# Reshaping a nanobody against Dialister methylmalonyl-CoA mutase

The starting design was a nanobody (VHH) that sat against methylmalonyl-CoA mutase from Dialister, using all three CDR loops and part of its framework.

Target sequence, possibly one domain of the enzyme: MNQEMERQKSVELTKKLADMEGRRPRLYMADMEEDHSKEERKLAATTFADGGWDVDVGSMEIPEDTARHAVENDVHFIYFSTDSPNRVHLTVELERALTLQGRDDILIALQQGEEKEKETLFRYGIAAVFPKDYPLEQASLTMLGLLMAQMEDESD

Starting nanobody: EVQLVESGGGLVQPGGSLRLSCAASGRTFRLFNFGWFRQAPGQEREFVALISAAGVNTDYSDSAKGRFTISRDNAKNTVYLQMNSLKPEDTGVYFCAALRIGSASDEYWGQGTQVTVSS

Predicted structure:
């Protein structure tokens, strides 16, 4: 699929979600500072913003703090990207923190999950696991599709 | 409140193929990760295959890799497990599981379908 077509579809879907909810879908991009340069983080954030997301960027050093930020700012999706060998543990702890605050409706995607890690992550309710180098435009469409399904389930 | 009904099990010779189906109802199908698990007599239930809610990710046990394929059809609210090159050690009851995204506590299980691989 053409990246421009994917971007246009993403803008279309974010617009539809905004019409339904009264605001653009909000994405919190979390990483560990050692993993990505400032330029890499900016490029990724720009790509999602060009796709229609309301993007906020932060770190994932303490999952409870990340969850508190996401809840306080009424985030729809957390996109966590890391090369850390602790990524499964950190991601699961983030899910637990959201659940403890009554906000398991805030979804989590993990960038750079390994094949062996997927069963554990999905059994803990992680919404998506993207392999290394997965196109950001496709990740956007995937996440937006899940938010659309979530909105449909809630309206019934 | 997801109901899962497995079908497609049966008796097959070693080297044969079967296609299992898991029909889901009750909740929005697209909000679930789905897995296939199996249990042989006297053994613990073991992971076989998983497909994510978005369909982007699949995962397989070492014993299933290269022989089994999980897929989902969102229009039919159905998950499939295509099993090829079946071996006697694949014998067991195969269970479909639905795992709601965002929650570790919302697991739903079907009743299982028997697969027997024997000469």
């Amino acid at each position: 699929m053409n990246q421009e077509m994917e971007r246009q579809k993403s803008v279309e879907l974010t617009k539809k979600l905004a019409d339904m909810e009264g605001r653009r879908p909000r994405l919190y991009m979390a990483d560990m500072e050692e993993d990505h340069s400032k330029e890499e983080r900016k490029l990724a954030a720009t790509t999602f913003a060009d796709g229609g997301w309301d993007v906020d960027v932060g770190s994932m050093e303490i999952p409870e703090d990340t969850a508190r930020h996401a809840v306080e700012n009424d985030v729809h999706f957390i996109y966590f990207s890391t090369d850390s060998p602790n990524r499964v543990h950190l991601t699961v702890e983030l899910e637990r923190a959201l659940t403890l605050q009554g906000r398991d409706d805030i979804l989590i995607a993990l960038q750079q999950g390994e094949e062996k890690e997927k069963e554990t992550l999905f059994r803990y309710g992680i919404a998506a696991v993207f392999p290394k180098d997965y196109p950001l435009e496709q990740a956007s469409l995937t996440m937006l599709g899940l938010l659309m399904a979530q909105m449909e389930d809630e309206s019934d | 409140e997801v109901q899962l009904v497995e079908s497609g099990g049966g008796l097959v010779q070693p080297g044969g193929s079967l296609r299992l189906s898991c029909a889901a109802s009750g909740r929005t199908f697209r909000l679930f990760n789905f897995g296939w698990f199996r249990q042989a007599p006297g053994q613990e239930r073991e992971f076989v295959a998983l497909i994510s809610a978005a369909g982007v990710n699949t995962d397989y046990s070492d014993s299933a890799k290269g022989r089994f394929t999980i897929s989902r059809d969102n229009a039919k609210n159905t998950v499939y497990l295509q099993m090829n090159s079946l071996k006697p050690e694949d014998t067991g009851v195969y269970f479909c599981a639905a795992l709601r995204i965002g929650s570790a506590s919302d697991e739903y299980w079907g009743q299982g379908t028997q697969v027997t691989v024997s000469s």

Every structure and ranking here came from computation, and none from experiment. Numbering runs sequentially along each chain and follows no antibody scheme.

At the centre, binder N33, L50, S52 and N57 gathered around target F122, with the two asparagines also hydrogen bonding to the target backbone. Next door, target R123 lay against binder F37 and L99 and formed a salt bridge with E107. CDR1 rested on the target helix bearing A149 and D153, while CDR3 ran past target Y124, G125 and A127.

Each variant was compared with the working design, meaning the best one so far.

## 1. T58->S

The CDR2 replacement T58->S ranked about the same and was not kept. Threonine had grazed target K118, and serine grazed both K118 and E115. Binder V56 lost its packing on target T142, apparently at little cost.

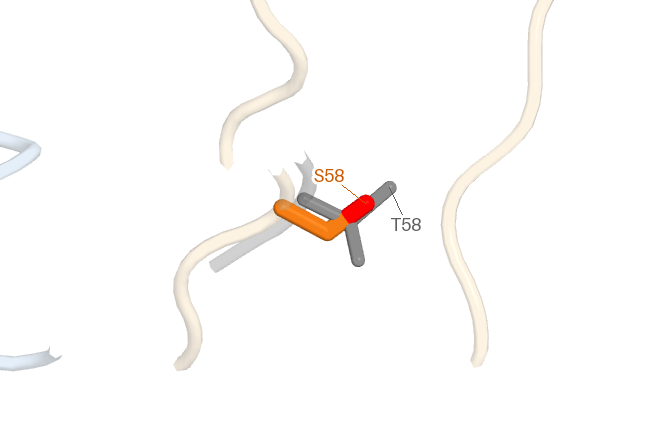
T58->S, with no target residue near enough to draw; close-ups show the old side chain gray, the new one orange and target residues blue. Only one of the repeated predictions is pictured each time, with dashes for its possible hydrogen bonds; the text goes by what most predictions agree on, which may be fewer bonds.

## 2. D59->Q and S103->T

Pairing D59->Q in CDR2 with S103->T in CDR3 left the ranking essentially unchanged. Glutamine removed a negative charge beside target E115 and hydrogen bonded to that residue's backbone. Threonine packed against target D104, which serine had only brushed. These plausible gains brought no net advantage, and neither replacement was kept.

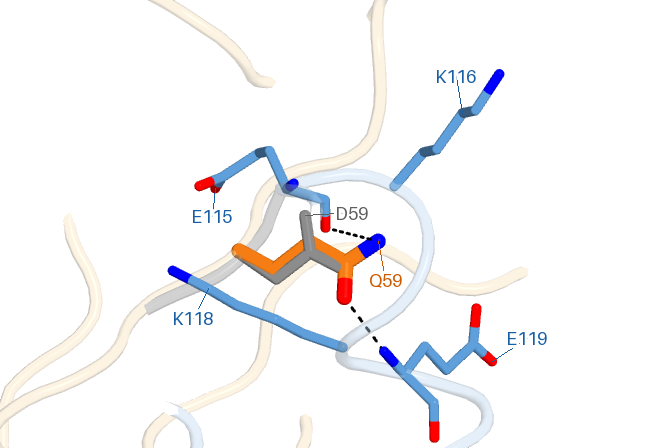
D59->Q beside target E115, K116, K118 and E119.

## 3. N57->I, D59->N and E107->Q

With N57->I and D59->N in CDR2 and E107->Q in CDR3, the variant ranked worse. Isoleucine still touched target K118 and F122 but, lacking an amide, lost the hydrogen bond to the target V129 backbone. Binder Q107 traded the salt bridge with target R123 for a bond to its backbone. Either loss may have outweighed the new hydrogen bonds from binder N59 to target E115.

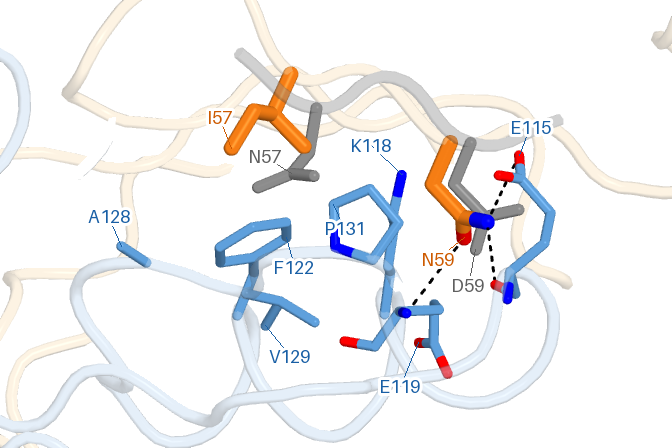
D59->N and N57->I among target residues including E115, K118, F122 and V129.

## 4. N33->L, S52->D and I101->V

One replacement in each CDR, N33->L, S52->D and I101->V, gave a variant that ranked worse. Leucine could not reproduce asparagine's hydrogen bonds to the backbone of target F122 and I126. Aspartate put a charge against the nonpolar F122, and the shorter valine kept target A127 but lost L107. All three were plausible liabilities, though none was tested alone.

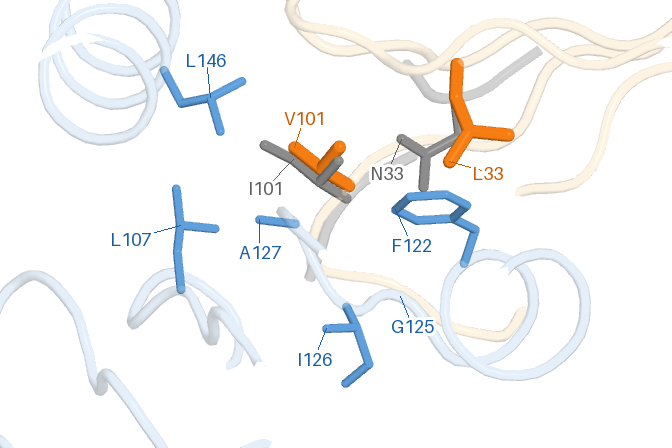
I101->V and N33->L near target L107, F122, I126 and A127.

## 5. L31->Y, N57->W and A104->L

The variant carrying L31->Y, N57->W and A104->L, again one per CDR, ranked far worse. Previously, L31 had rested on target A149, Q150 and D153, N57 had bonded to target V129, and A104 had touched target Y124. No reliable placement emerged for the variant. Three larger side chains may have crowded the interface, but there were no new contacts to confirm this.

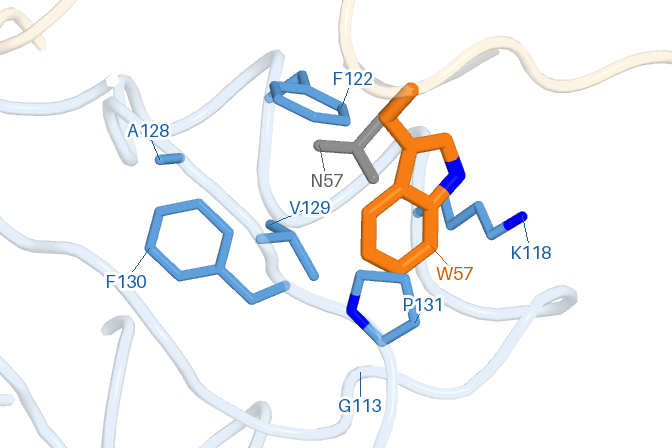
N57->W with nearby target residues including K118, F122 and V129.

## 6. R30->E

Reversing a CDR1 charge with R30->E made no real difference to the ranking. Both side chains only skimmed target L146 and A149, suggesting that charge mattered little at this edge. The working design retained arginine.

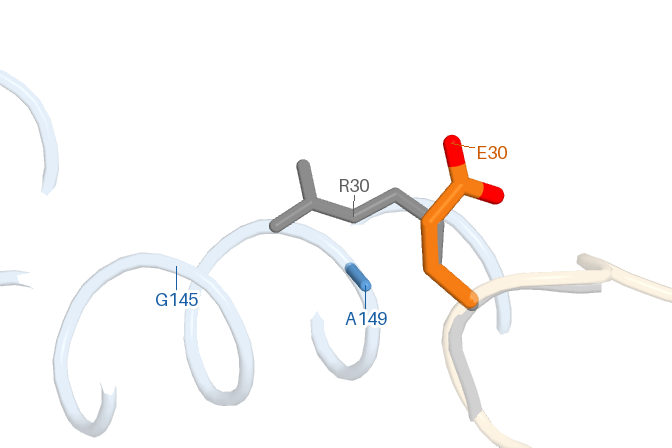
R30->E beside target G145 and A149.

## 7. R30->Q, S52->L and D59->K

Together, R30->Q in CDR1 and S52->L and D59->K in CDR2 ranked about level with the working design. Glutamine remained peripheral, while leucine added target V129 to the existing F122 contact. Lysine removed the like-charge pairing with target E115 but lost the bond to the E119 backbone. Binder N33 also lost its bond to target F122, so gains and losses may have cancelled. Nothing was carried forward.

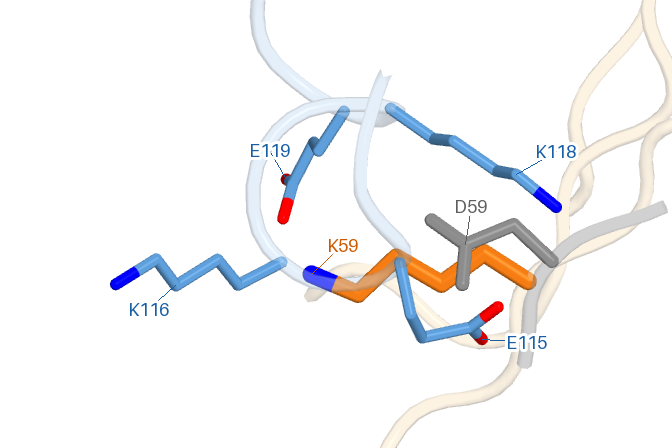
D59->K alongside target E115, K116, K118 and E119.

## 8. D106->E

D106->E in CDR3 ranked better and entered the working design. The replacement preserved the negative charge and added one methylene group. Neither side chain made a steady contact with the target, so direct contacts did not explain the gain.

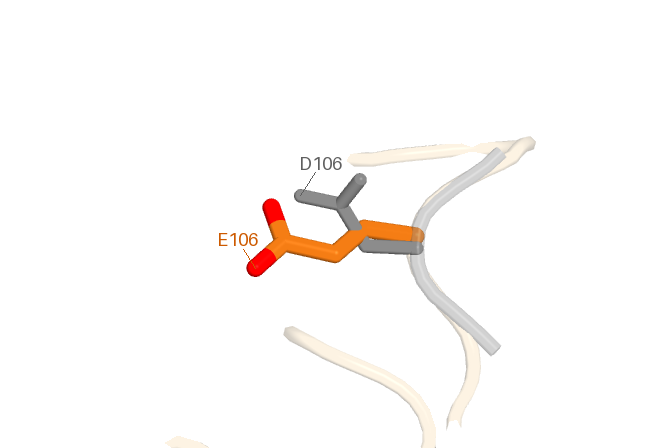
D106->E, with no target residue close enough to appear.

## 9. R100->G

Removing a CDR3 side chain through R100->G made the design rank worse. In the new working design, arginine formed a salt bridge with target D104, whereas glycine merely brushed target G125. Binder A104 also lost contact with target Y124. The missing charge pair, or a more flexible loop, could have been responsible.

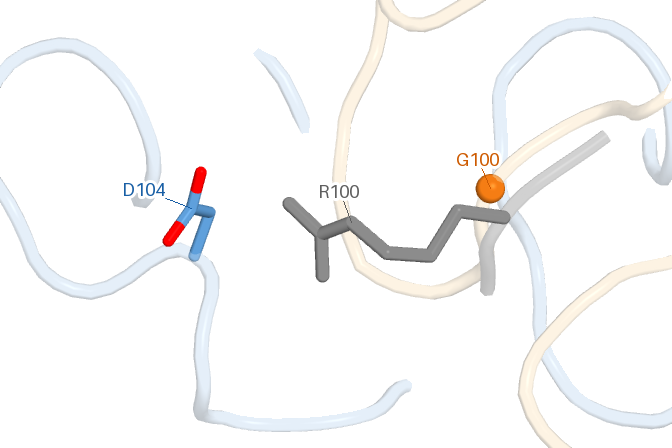
R100->G next to target D104.

## 10. T28->Y, I101->N and G102->W

Combining T28->Y in CDR1 with I101->N and G102->W in CDR3 ranked far worse, and the variant could not be placed with confidence. Beforehand, T28 had hydrogen bonded to target D153, I101 had nestled against target L107, A127 and L146, and G102 had paired backbone to backbone with target G125. Asparagine probably suited that hydrophobic patch poorly, and tryptophan may have obstructed the close backbone approach, but the effects were not separated.

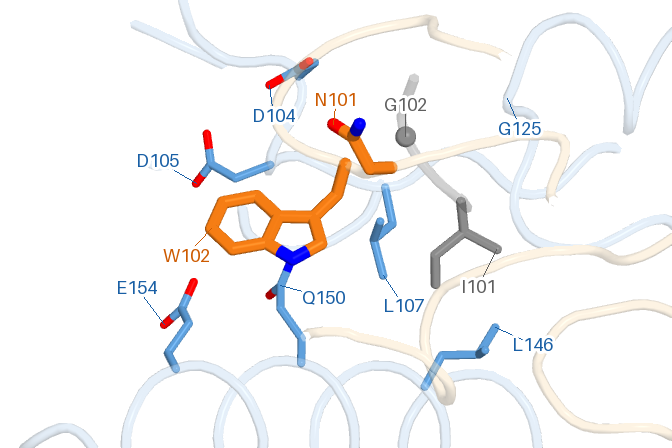
G102->W and I101->N near target residues including L107, G125 and L146.

## 11. R27->Y and S103->Y

Two tyrosines, from R27->Y in CDR1 and S103->Y in CDR3, ranked worse than the residues they replaced. The first gave up a salt bridge with target D153 and found no steady partner. The second packed on target D104, but its position lost a backbone hydrogen bond with target G125, and binder R100 lost its bridge to D104. The new packing seemed a poor trade for these polar links.

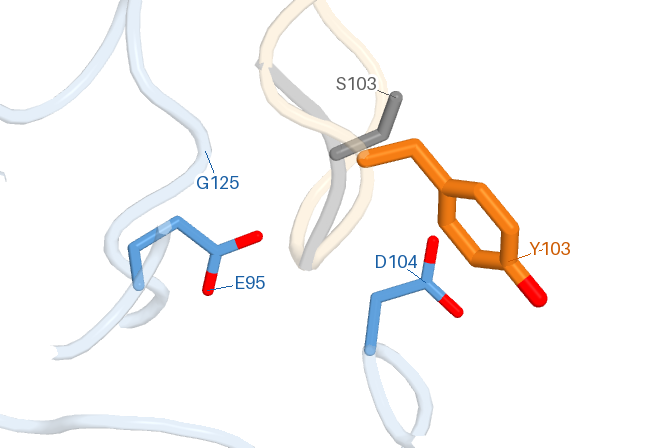
S103->Y with target E95, D104 and G125.

## 12. R30->H, I101->L and S103->I

After R30->H in CDR1 and I101->L and S103->I in CDR3, the design ranked far worse. It had no dependable pose, leaving only the old contacts as clues. Binder position 30 was peripheral and had tolerated other residues. Suspicion therefore fell on CDR3, where I101 had fitted the target's hydrophobic patch and S103 had bonded to target G125.

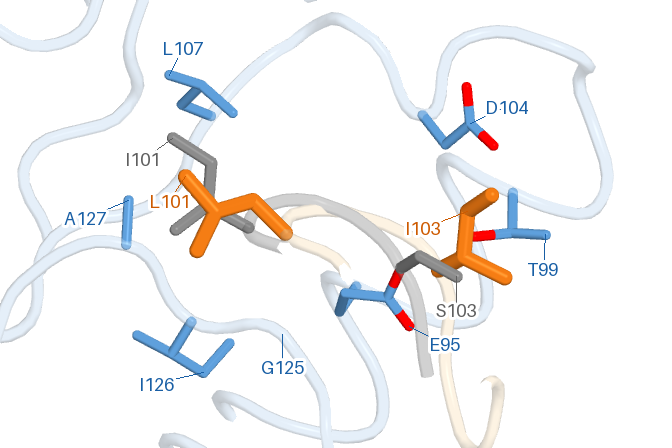
I101->L and S103->I near target D104, L107, G125 and A127.

## 13. N57->V

On its own, N57->V in CDR2 ranked worse. Valine packed on target K118 and F122 but lost the hydrogen bond to the V129 backbone, as isoleucine had. Contacts from binder F37, D59 and R100 disappeared too. This single replacement strengthened the inference that the target strand favored a hydrogen-bonding partner at binder position 57.

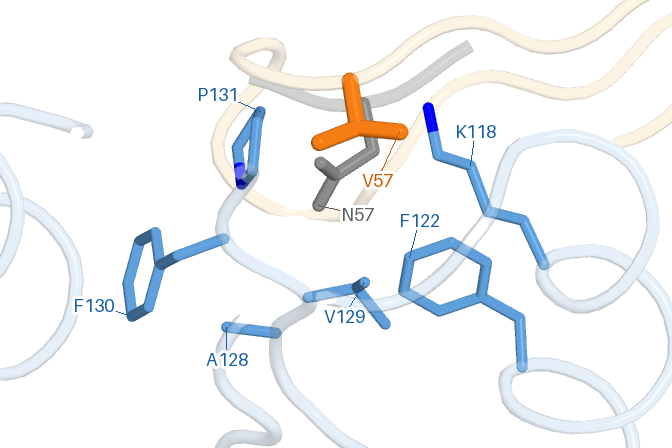
N57->V facing target K118, F122 and A128 through P131.

## 14. N57->Q, L99->F and A104->P

N57->Q in CDR2, joined by L99->F and A104->P in CDR3, ranked far better, and all three were carried forward. Glutamine retained an amide, the bond to the target V129 backbone and the packing on F122. Phenylalanine lay against target R123 as leucine had, offering an aromatic face that can suit arginine. Proline packed on target E95 and R96 as well as Y124, and may have stiffened the loop.

The backbone hydrogen bond to target E95 passed from binder position 104 to S103. Binder R100 and E107 lost their salt bridges, so those appeared dispensable in this setting. No single replacement could be credited with the gain.

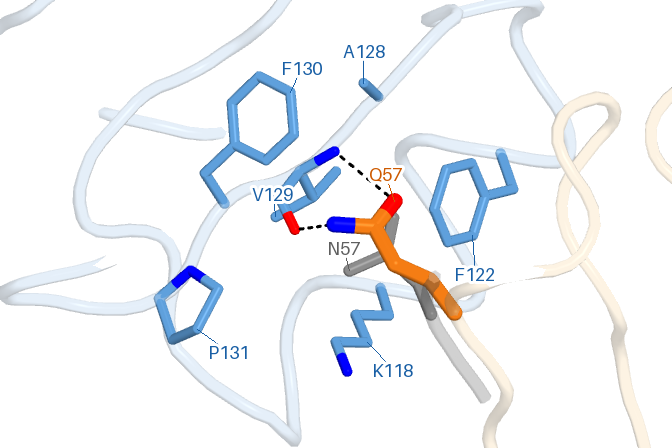
N57->Q beside target K118, F122 and A128 through P131.

## 15. S103->K

With S103->K in CDR3, the variant ranked worse. Lysine packed against target D104 without forming a salt bridge, and the backbone hydrogen bond to target E95 vanished. The longer side chain may have shifted the loop, despite a charge that looked suitable for these acidic neighbors.

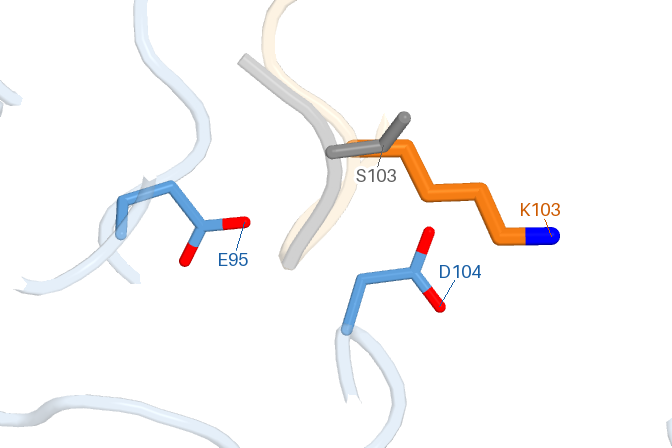
S103->K near target E95 and D104.

## 16. F34->M and S105->D

The pair F34->M in CDR1 and S105->D in CDR3 ranked better, and both were kept. Binder position 34 had no steady target contact before or after. Aspartate formed a salt bridge with target R96 where serine had lacked a partner, an appealing explanation that was not tested alone. Elsewhere, binder R100 gained a bridge to target D153 and the binder T58 backbone bonded to target K118, while binder P104 left target Y124.

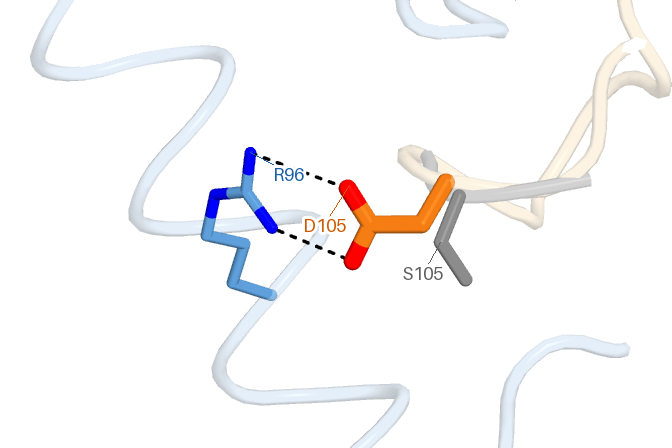
S105->D with target R96.

## The resulting design

The best design combined F34->M, N57->Q, L99->F, A104->P, S105->D and D106->E. It ranked far better than the start, and its interface was predicted with confidence.

Final nanobody: EVQLVESGGGLVQPGGSLRLSCAASGRTFRLFNMGWFRQAPGQEREFVALISAAGVQTDYSDSAKGRFTISRDNAKNTVYLQMNSLKPEDTGVYFCAAFRIGSPDEEYWGQGTQVTVSS

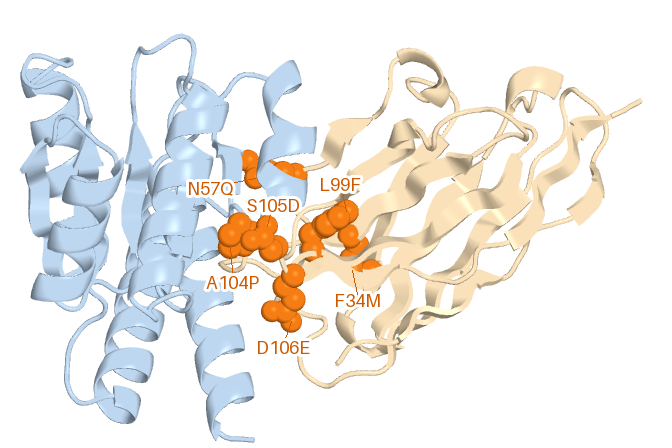
The whole final complex, with the target pale blue, the binder pale orange and side chains that differ from the start as orange spheres.

## What this target wants from a binder

The predictions favored nonpolar packing framed by hydrogen bonds to the target backbone. Around target F122, that meant binder L50 and S52 together with amides at positions 33 and 57, the latter reaching target V129. Binder F37 and F99 supplied aromatic surfaces for target R123, while binder T28 and L31 rested on the helix around target D153.

In CDR3, the favored arrangement had isoleucine at 101 against target L107, A127 and L146, glycine at 102 against target G125, and a small polar residue at 103. Proline at 104 and aspartate at 105 engaged the target's E95 and R96 region, although each arrived alongside other replacements. Glutamate at 106 was preferred for no visible reason, and binder positions 30, 58 and 59 appeared tolerant.

The predictions argued against hydrophobic side chains at binder position 57, bulky ones at 103 and glycine at 100. More tentatively, since the evidence came from combined replacements, they also favored leaving binder N33, I101 and G102 undisturbed.